# Changing a nanobody against NADH dehydrogenase subunit alpha 2, round by round

The target is NADH dehydrogenase [ubiquinone] 1 alpha subcomplex subunit 2: MAAAVVRGLGSALAKNLREIRIHVCQTSAASKGTRDFVEQHYVDLKRANADFPILVRECSGVEARLWARYDLGKERSVSLDNMSVDQVAQSLHTLVQAKP

The starting binder is a nanobody: QVQLVESGGGVVQPGRSLRLSCAASGSISSIRVTGWYRQAPGKQRELVASIRSRDGSTNYADSVKGRFTISRDNSKNTMYLQMNSLKPEDTAVYYCYAFGMKRASSDYIDLKVYWGQGTQVTVSS

In silico complex, binder last:
């Protein structure tokens, strides 16, 4: 599921997005899926999108959240709290497809 | 800086086994995941197997489950890929990799991926 979603995104992140940011708590159960997603899939995303900014912030107690920045300074975000790795991957796909 | 050196590749007949080794040196304390990717001619590099440093949990591509086993020898900072029941479709260059996460500033994480030079595995009659 998540690997197929990441593979399907390929090199397309910069097509619609300028940056993504991932906020995550380093220890909470609510962020576990987000931590696992980074550990399991950052490598493939970065290989396919070498010049695209993928930023990770770890803060104690923070809500897990995915931010996307688009053209003209527009941003969207989605909560990743309590999501599985597959749900995190799908949330990224949804933001990549969005037209803010 | 992390250095990764693979060994153990070669030419074998279908049904046979090989064991790949990957020795790690340098600043290895920040490494969260190690494992193997492979790249067949004309295809993209794909994950084969990985092992998490924190708890030793493993992940395998579906195409190799039950045939390949990843393991670590922490005393030698060496990781292995035991490849059994090899098939022609396993023919590829195999790359050892390491994924590091190190706190770079207050809350930001420095993310780094390290690659070995690759070792050729060829399965043919």
């Amino acid at each position: 599921m998540a690997a197929a979603v990441v593979r399907g995104l390929g090199s397309a992140l910069a097509k619609n997005l300028r940056e993504i940011r991932i906020h995550v708590c380093q220890t909470s159960a609510a962020s576990k899926g987000t931590r696992d997603f980074v550990e399991q899939h950052y490598v493939d995303l970065k290989r396919a999108n070498a010049d695209f900014p993928i930023l990770v912030r770890e803060c104690s107690g923070v809500e897990a959240r995915l931010w996307a920045r688009y053209d003209l300074g527009k941003e969207r975000s989605v909560s990743l709290d309590n999501m599985s790795v597959d749900q995190v991957a799908q949330s990224l796909h949804t933001l990549v497809q969005a037209k803010p | 800086q992390v250095q990764l050196v693979e060994s153990g590749g070669g030419v074998v007949q279908p049904g046979r086994s090989l064991r790949l080794s990957c020795a790690a040196s340098g600043s290895i304390s920040s490494i969260r995941v190690t494992g193997w990717y492979r790249q067949a001619p004309g295809k993209q590099r794909e994950l084969v197997a990985s092992i998490r440093s924190r708890d030793g949990s493993t992940n395998y591509a579906d195409s190799v489950k039950g045939r390949f086993t990843i393991s670590r020898d922490n005393s030698k900072n060496t990781m292995y890929l035991q490849m059994n029941s090899l098939k022609p479709e396993d023919t590829a260059v195999y790359y050892c990799y390491a994924f590091g996460m190190k706190r770079a500033s207050s809350d930001y994480i420095d993310l780094k991926v390290y690659w070995g030079q690759g070792t050729q595995v060829t399965v043919s009659s």

Residues are numbered sequentially along each chain, not by an antibody scheme. Every structure here, and every gain or loss in binding, is computed rather than measured.

The target's site has two parts. A helix presents greasy Val38, Tyr42 and Val43 beside acidic Asp36 and Glu39, and a strand runs through Leu55, Val56, Arg57, Glu58 and Cys59. The nanobody's third binding loop, CDR3, spans both, while CDR1, CDR2 and the framework meet the helix. Each round alters the current lead, the best design so far.

## Round 1: aspartate in place of both Arg52 and Phe99

What do these changes do to complex formation? It is predicted to be strongly disfavoured.

In the current lead, Arg52 in CDR2 forms salt bridges with target Asp36 and Glu39, and Phe99 in CDR3 nestles against the helix. The variant has no reliable bound structure. Negative charges probably suit neither the acidic patch nor the greasy one.

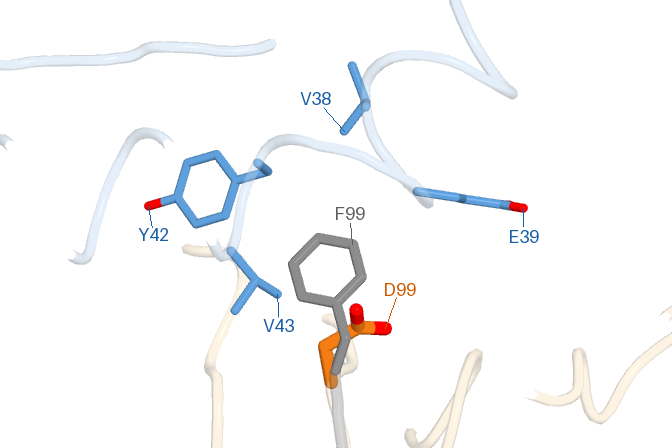
Aspartate (orange) in place of Phe99 (gray), overlaid on the earlier pose, with target Val38, Glu39, Tyr42 and Val43 in blue. Dashes in these pictures mark polar contacts in a single prediction; the text counts only contacts that most of the models share.

## Round 2: tyrosine in place of Phe99, tryptophan in place of Met101

Weaker or stronger? Far weaker, by prediction.

Both original CDR3 residues touch target Val38, with Phe99 also reaching Glu39, Tyr42 and Val43. Larger side chains may crowd this helix surface, but the variant cannot be placed confidently enough to tell.

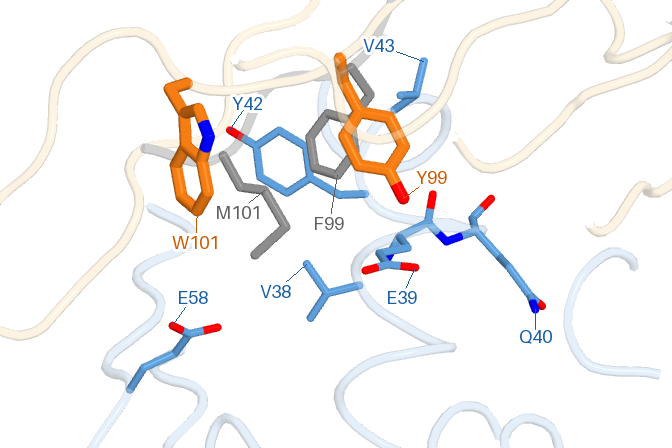
Tyrosine in place of Phe99 and tryptophan in place of Met101, overlaid on the earlier pose near target Val38, Tyr42 and Glu58.

## Round 3: glycine in place of Tyr97, serine in place of Ile109

Does this pair gain affinity? No, predicted affinity falls sharply.

In CDR3, Tyr97 rests on target Val43, while Ile109 lies against target Val56 and Glu58 and pairs its backbone with Val56. No convincing complex emerges afterwards, plausibly because both changes remove nonpolar surface.

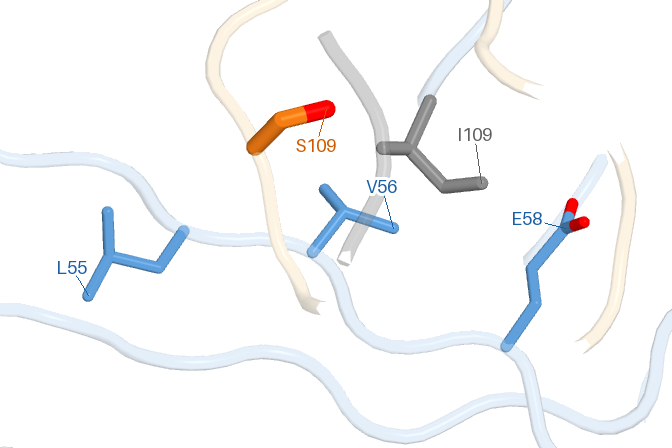
Serine in place of Ile109, overlaid on the earlier pose beside target Leu55, Val56 and Glu58.

## Round 4: arginine in place of Tyr97, glutamate in place of Asp107

How does the complex fare? It is predicted to form far less readily.

Asp107 in CDR3 makes a salt bridge with target Arg57 and a backbone hydrogen bond with Glu58. Glutamate keeps the charge but adds length, while arginine could bring charge to greasy target Val43. With the new arrangement uncertain, either may be responsible.

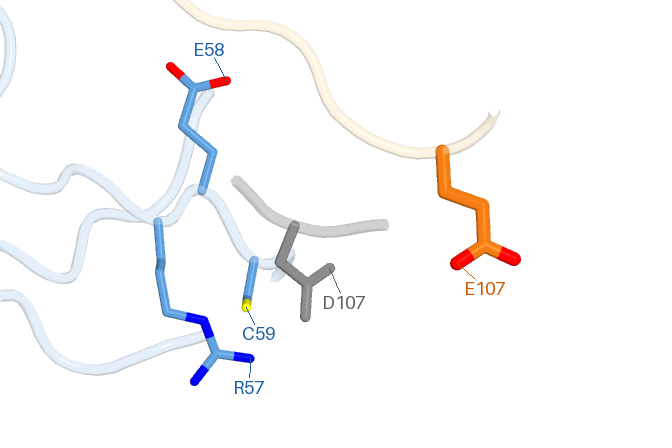
Glutamate in place of Asp107, overlaid on the earlier pose beside target Arg57, Glu58 and Cys59.

## Round 5: phenylalanine in place of Tyr97, isoleucine in place of Leu111

Is this binder weaker or stronger? Much weaker, as modelled.

Binder position 97 loses steady contact with target Val43, whereas isoleucine in CDR3 touches target Tyr42 and Val56 just as leucine does. These modest differences do not explain so large a drop.

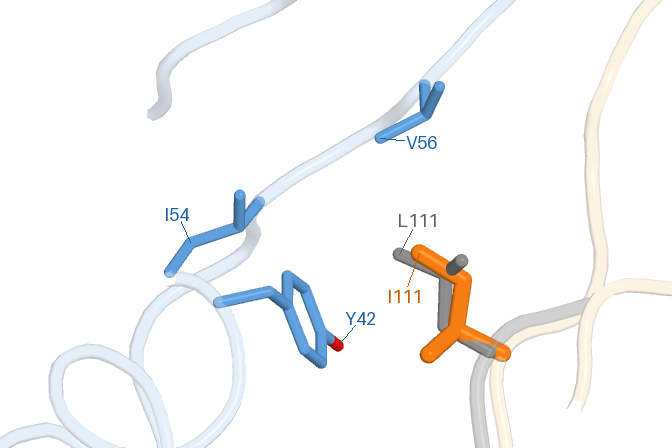
Isoleucine in place of Leu111, with target Tyr42, Ile54 and Val56.

## Round 6: glycine in place of Ser106, glutamine in place of Tyr108

Do these CDR3 changes raise affinity? Yes, predicted affinity improves, and both enter the current lead.

Tyr108 lies against target Leu55 and Arg57, but glutamine only grazes Val56 and Arg57. Binder position 106 has no lasting contact either way. Nearby, binder Arg103 gains a hydrogen bond to the backbone of target Glu58, so glycine's flexibility might help the loop settle, though neither change is tested alone.

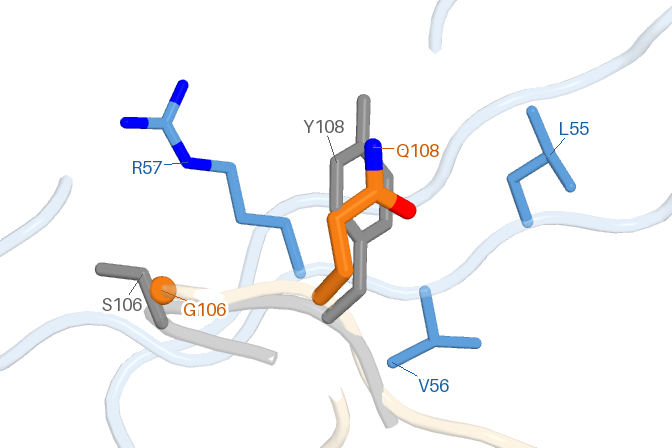
Glutamine in place of Tyr108 and glycine in place of Ser106, with target Leu55, Val56 and Arg57.

## Round 7: glutamine in place of Arg32, tyrosine in place of Phe99, phenylalanine in place of Leu111

What happens to complex formation? It is expected to suffer badly.

Glutamine cannot make the salt bridges that Arg32 in CDR1 forms with target Glu39 and Glu58, and the other changes add bulk near target Tyr42. There is no dependable structure to separate these effects, though tyrosine at 99 again accompanies a large loss.

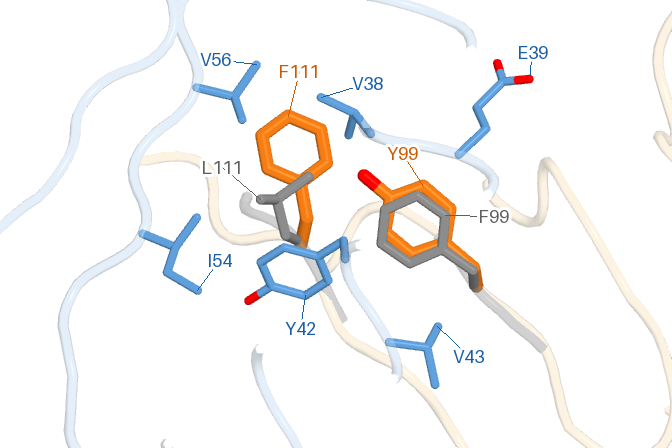
Tyrosine in place of Phe99 and phenylalanine in place of Leu111, overlaid on the earlier pose near target Val38, Tyr42 and Val56.

## Round 8: glycine in place of Asp107, alanine in place of Leu111

Weaker or stronger with smaller side chains? Weaker, the prediction says.

Glycine gives up aspartate's contacts with target Arg57, Glu58 and Cys59. Alanine still touches target Tyr42, adding a hydrogen bond through its backbone, but no longer reaches Val56. Binder Arg103 also releases target Glu58, suggesting a looser hold along the strand.

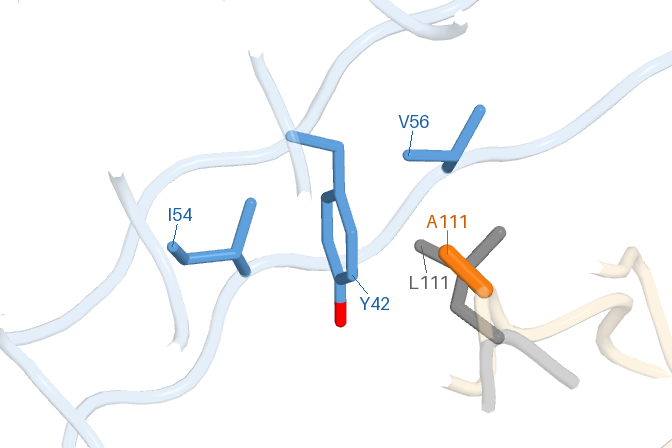
Alanine in place of Leu111, with target Tyr42, Ile54 and Val56.

## Round 9: lysine in place of Arg32, glutamine in place of Tyr97

Is there an affinity gain here? No, computed affinity drops steeply.

Lysine keeps the charge but lacks the broad head with which Arg32 meets target Glu39 and Glu58. Glutamine removes the ring that starts out against target Val43. Either could matter, and the variant's placement is unresolved.

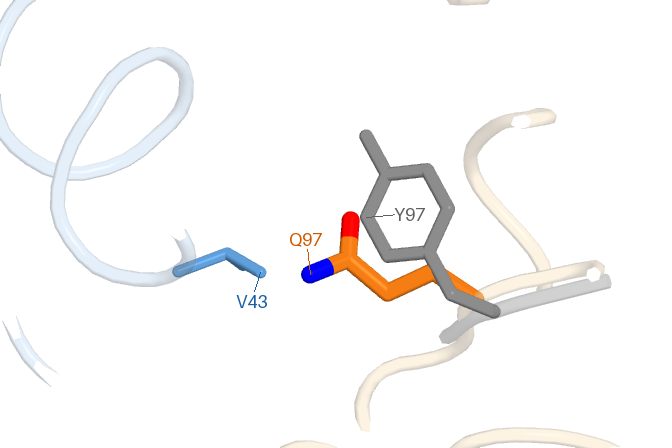
Glutamine in place of Tyr97, overlaid on the earlier pose beside target Val43.

## Round 10: isoleucine in place of Ser53, tryptophan in place of Gln108

How does complex formation respond? It is predicted to be favoured, and both changes carry forward.

Where glutamine only skims the strand, tryptophan lies across target Leu55, Val56 and Arg57. Its broad ring plausibly suits their nonpolar portions. Position 53 in CDR2 makes no steady contact before or after, but its neighbour Arg54 no longer sits close to the like-charged target Arg35, which may also help.

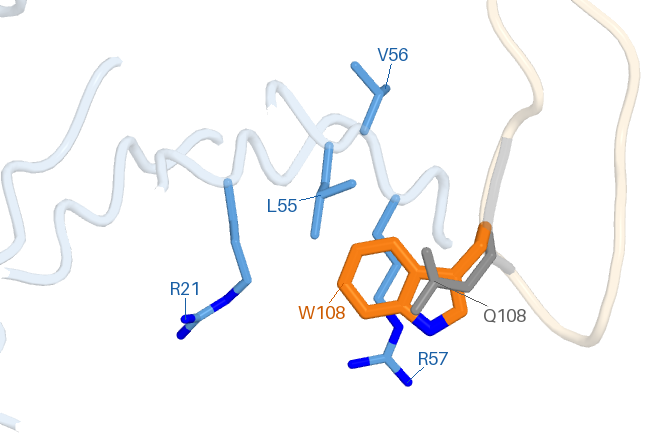
Tryptophan in place of Gln108, with target Arg21, Leu55, Val56 and Arg57.

## Round 11: isoleucine in place of Met101, tryptophan in place of Ile109

Does binding weaken or strengthen? It is predicted to weaken greatly.

Binder position 101 leaves target Val38 and merely brushes Glu58. Tryptophan at 109 loses isoleucine's packing and switches its backbone pairing from target Val56 to Glu58. The bulky ring may force the loop out of step with the strand.

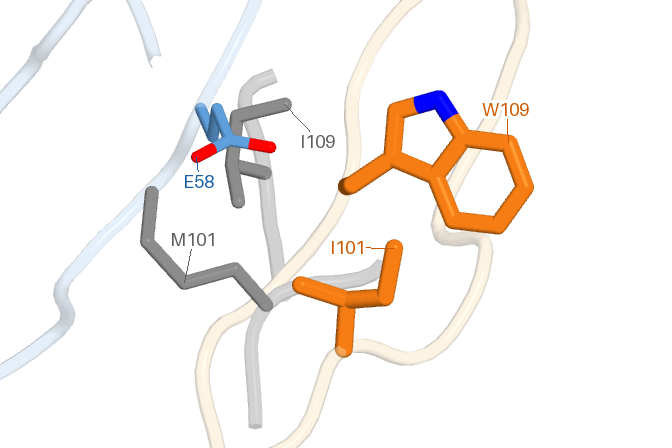
Tryptophan in place of Ile109 and isoleucine in place of Met101 near target Glu58, with the old binder overlaid on the new pose.

## Round 12: isoleucine in place of Met101, tyrosine in place of Leu111

Does affinity improve? No, modelled affinity is far lower.

The binder shifts. Tyrosine leaves target Tyr42 and takes up the contacts with Val56 and Glu58 that binder Ile109 makes in the current lead. Binder position 101 loses target Val38, and binder Phe99 loses target Glu39 and Val43. Tyrosine may be too large, although isoleucine at 101 is shared with the previous loss.

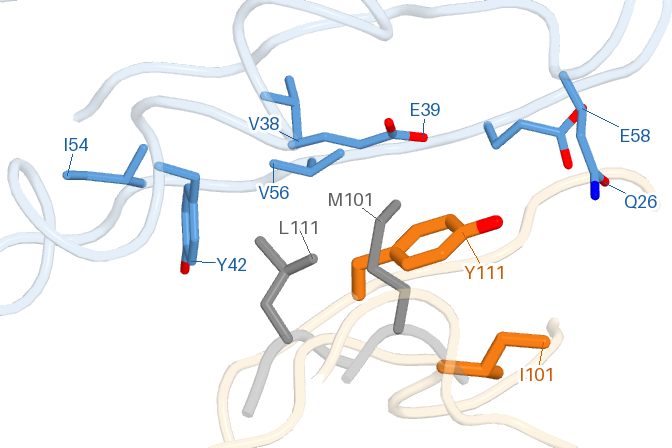
Tyrosine in place of Leu111 and isoleucine in place of Met101, with target Val38, Tyr42, Val56 and Glu58.

## Round 13: glutamine in place of Arg52, leucine in place of Ile109

What is the effect on the complex? The prediction favours its formation, making this the current lead.

Glutamine trades arginine's salt bridges for hydrogen bonds with target Asp36, Glu39 and Gln40, so a neutral polar group apparently serves this acidic patch. Leucine preserves isoleucine's strand contacts. Meanwhile, binder Arg32 moves from target Glu39 to Glu58, and binder Arg54 bonds to the backbone of target Gln26. Neither change can take sole credit.

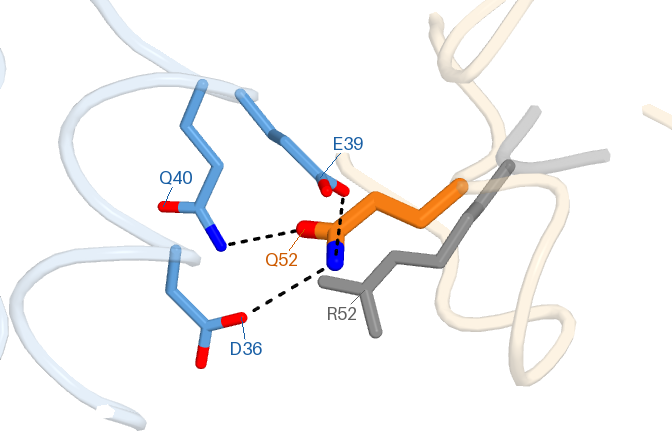
Glutamine in place of Arg52, with target Asp36, Glu39 and Gln40.

## Round 14: glutamate in place of Arg32, valine in place of Leu109

Weaker or stronger this time? Far weaker, as computed.

Reversing the charge at binder position 32 removes the salt bridge to target Glu58, leaving a faint touch on Gln26. Valine keeps the backbone bond to target Val56 but loses leucine's packing against Val56 and Glu58, perhaps because it is too short.

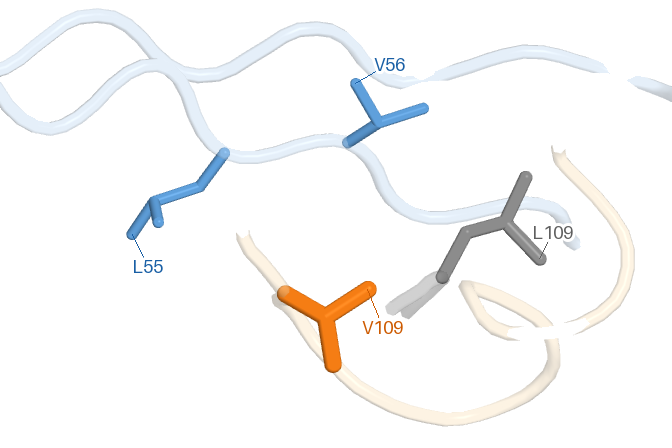
Valine in place of Leu109 near target Leu55 and Val56, with the old binder overlaid on the new pose.

## Round 15: threonine in place of Gly100, glycine in place of Asp107, asparagine in place of Lys112

Do these CDR3 changes add affinity? Yes, predicted affinity rises, and all three are kept.

Glycine sheds the salt bridge to target Arg57 but, unlike in round 8, retains the backbone bond to Glu58. Binder Gly106 gains a backbone hydrogen bond to target Arg57, which may compensate. Binder positions 100 and 112 have no steady contacts before or after, so any contribution from them is probably indirect.

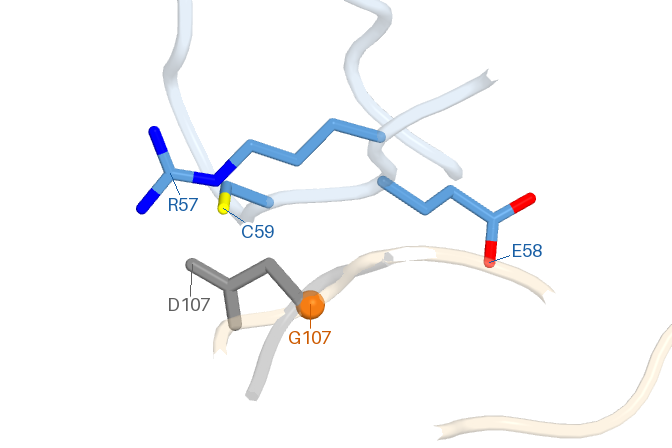
Glycine in place of Asp107, with target Arg57, Glu58 and Cys59.

## Round 16: tyrosine in place of Val33, lysine in place of Arg54

Is complex formation favoured or disfavoured? Heavily disfavoured, by prediction.

Tyrosine in CDR1 keeps valine's contact with target Glu39 and adds a hydrogen bond, while lysine loses arginine's bond to target Gln26. Binder Gln52 loses its hydrogen bonds to target Asp36 and Glu39, and binder Arg32 swings from target Glu58 back to Glu39. The larger ring may disturb this polar network.

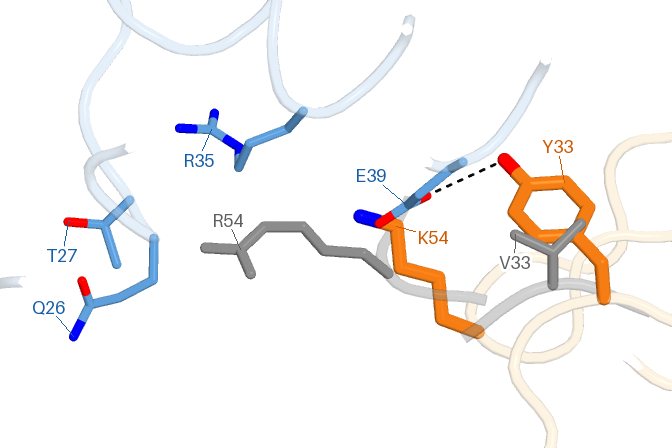
Tyrosine in place of Val33 and lysine in place of Arg54, with target Gln26, Thr27, Arg35 and Glu39.

## What this target wants

The best design comes from round 15 and is predicted to bind far better than the start: QVQLVESGGGVVQPGRSLRLSCAASGSISSIRVTGWYRQAPGKQRELVASIQIRDGSTNYADSVKGRFTISRDNSKNTMYLQMNSLKPEDTAVYYCYAFTMKRASGGWLDLNVYWGQGTQVTVSS

It carries Gln52, Ile53, Thr100, Gly106, Gly107, Trp108, Leu109 and Asn112.

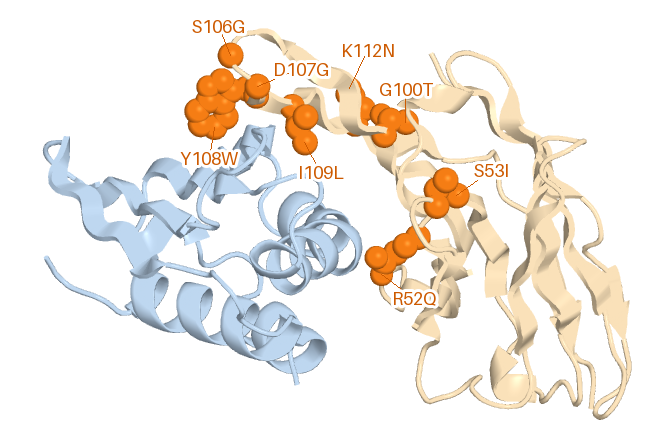
The final complex, with the target pale blue, the binder pale orange and side chains that differ from the start as orange spheres.

Along the target strand, the predictions favour backbone pairing from binder positions 107 and 109, with a broad aromatic at 108 and leucine or isoleucine at 109. Glycine suits 106, and can suit 107 when the pairing survives.

On the helix, they favour keeping the binder's nonpolar Phe99 and Leu111, supported by Tyr37, Val113 and Trp115. Around the target's acids, they favour arginine at binder position 32, a small side chain at 33 and a hydrogen bond donor such as glutamine at 52.

They disfavour acids at binder positions 32, 52 and 99, extra bulk at 33, 99, 109 and 111, and shorter side chains at 109 and 111. Every variant replacing binder Tyr97 or Met101 also fares badly, although neither holds a steady contact in the final complex. Because the changes always come in groups, each preference remains an inference.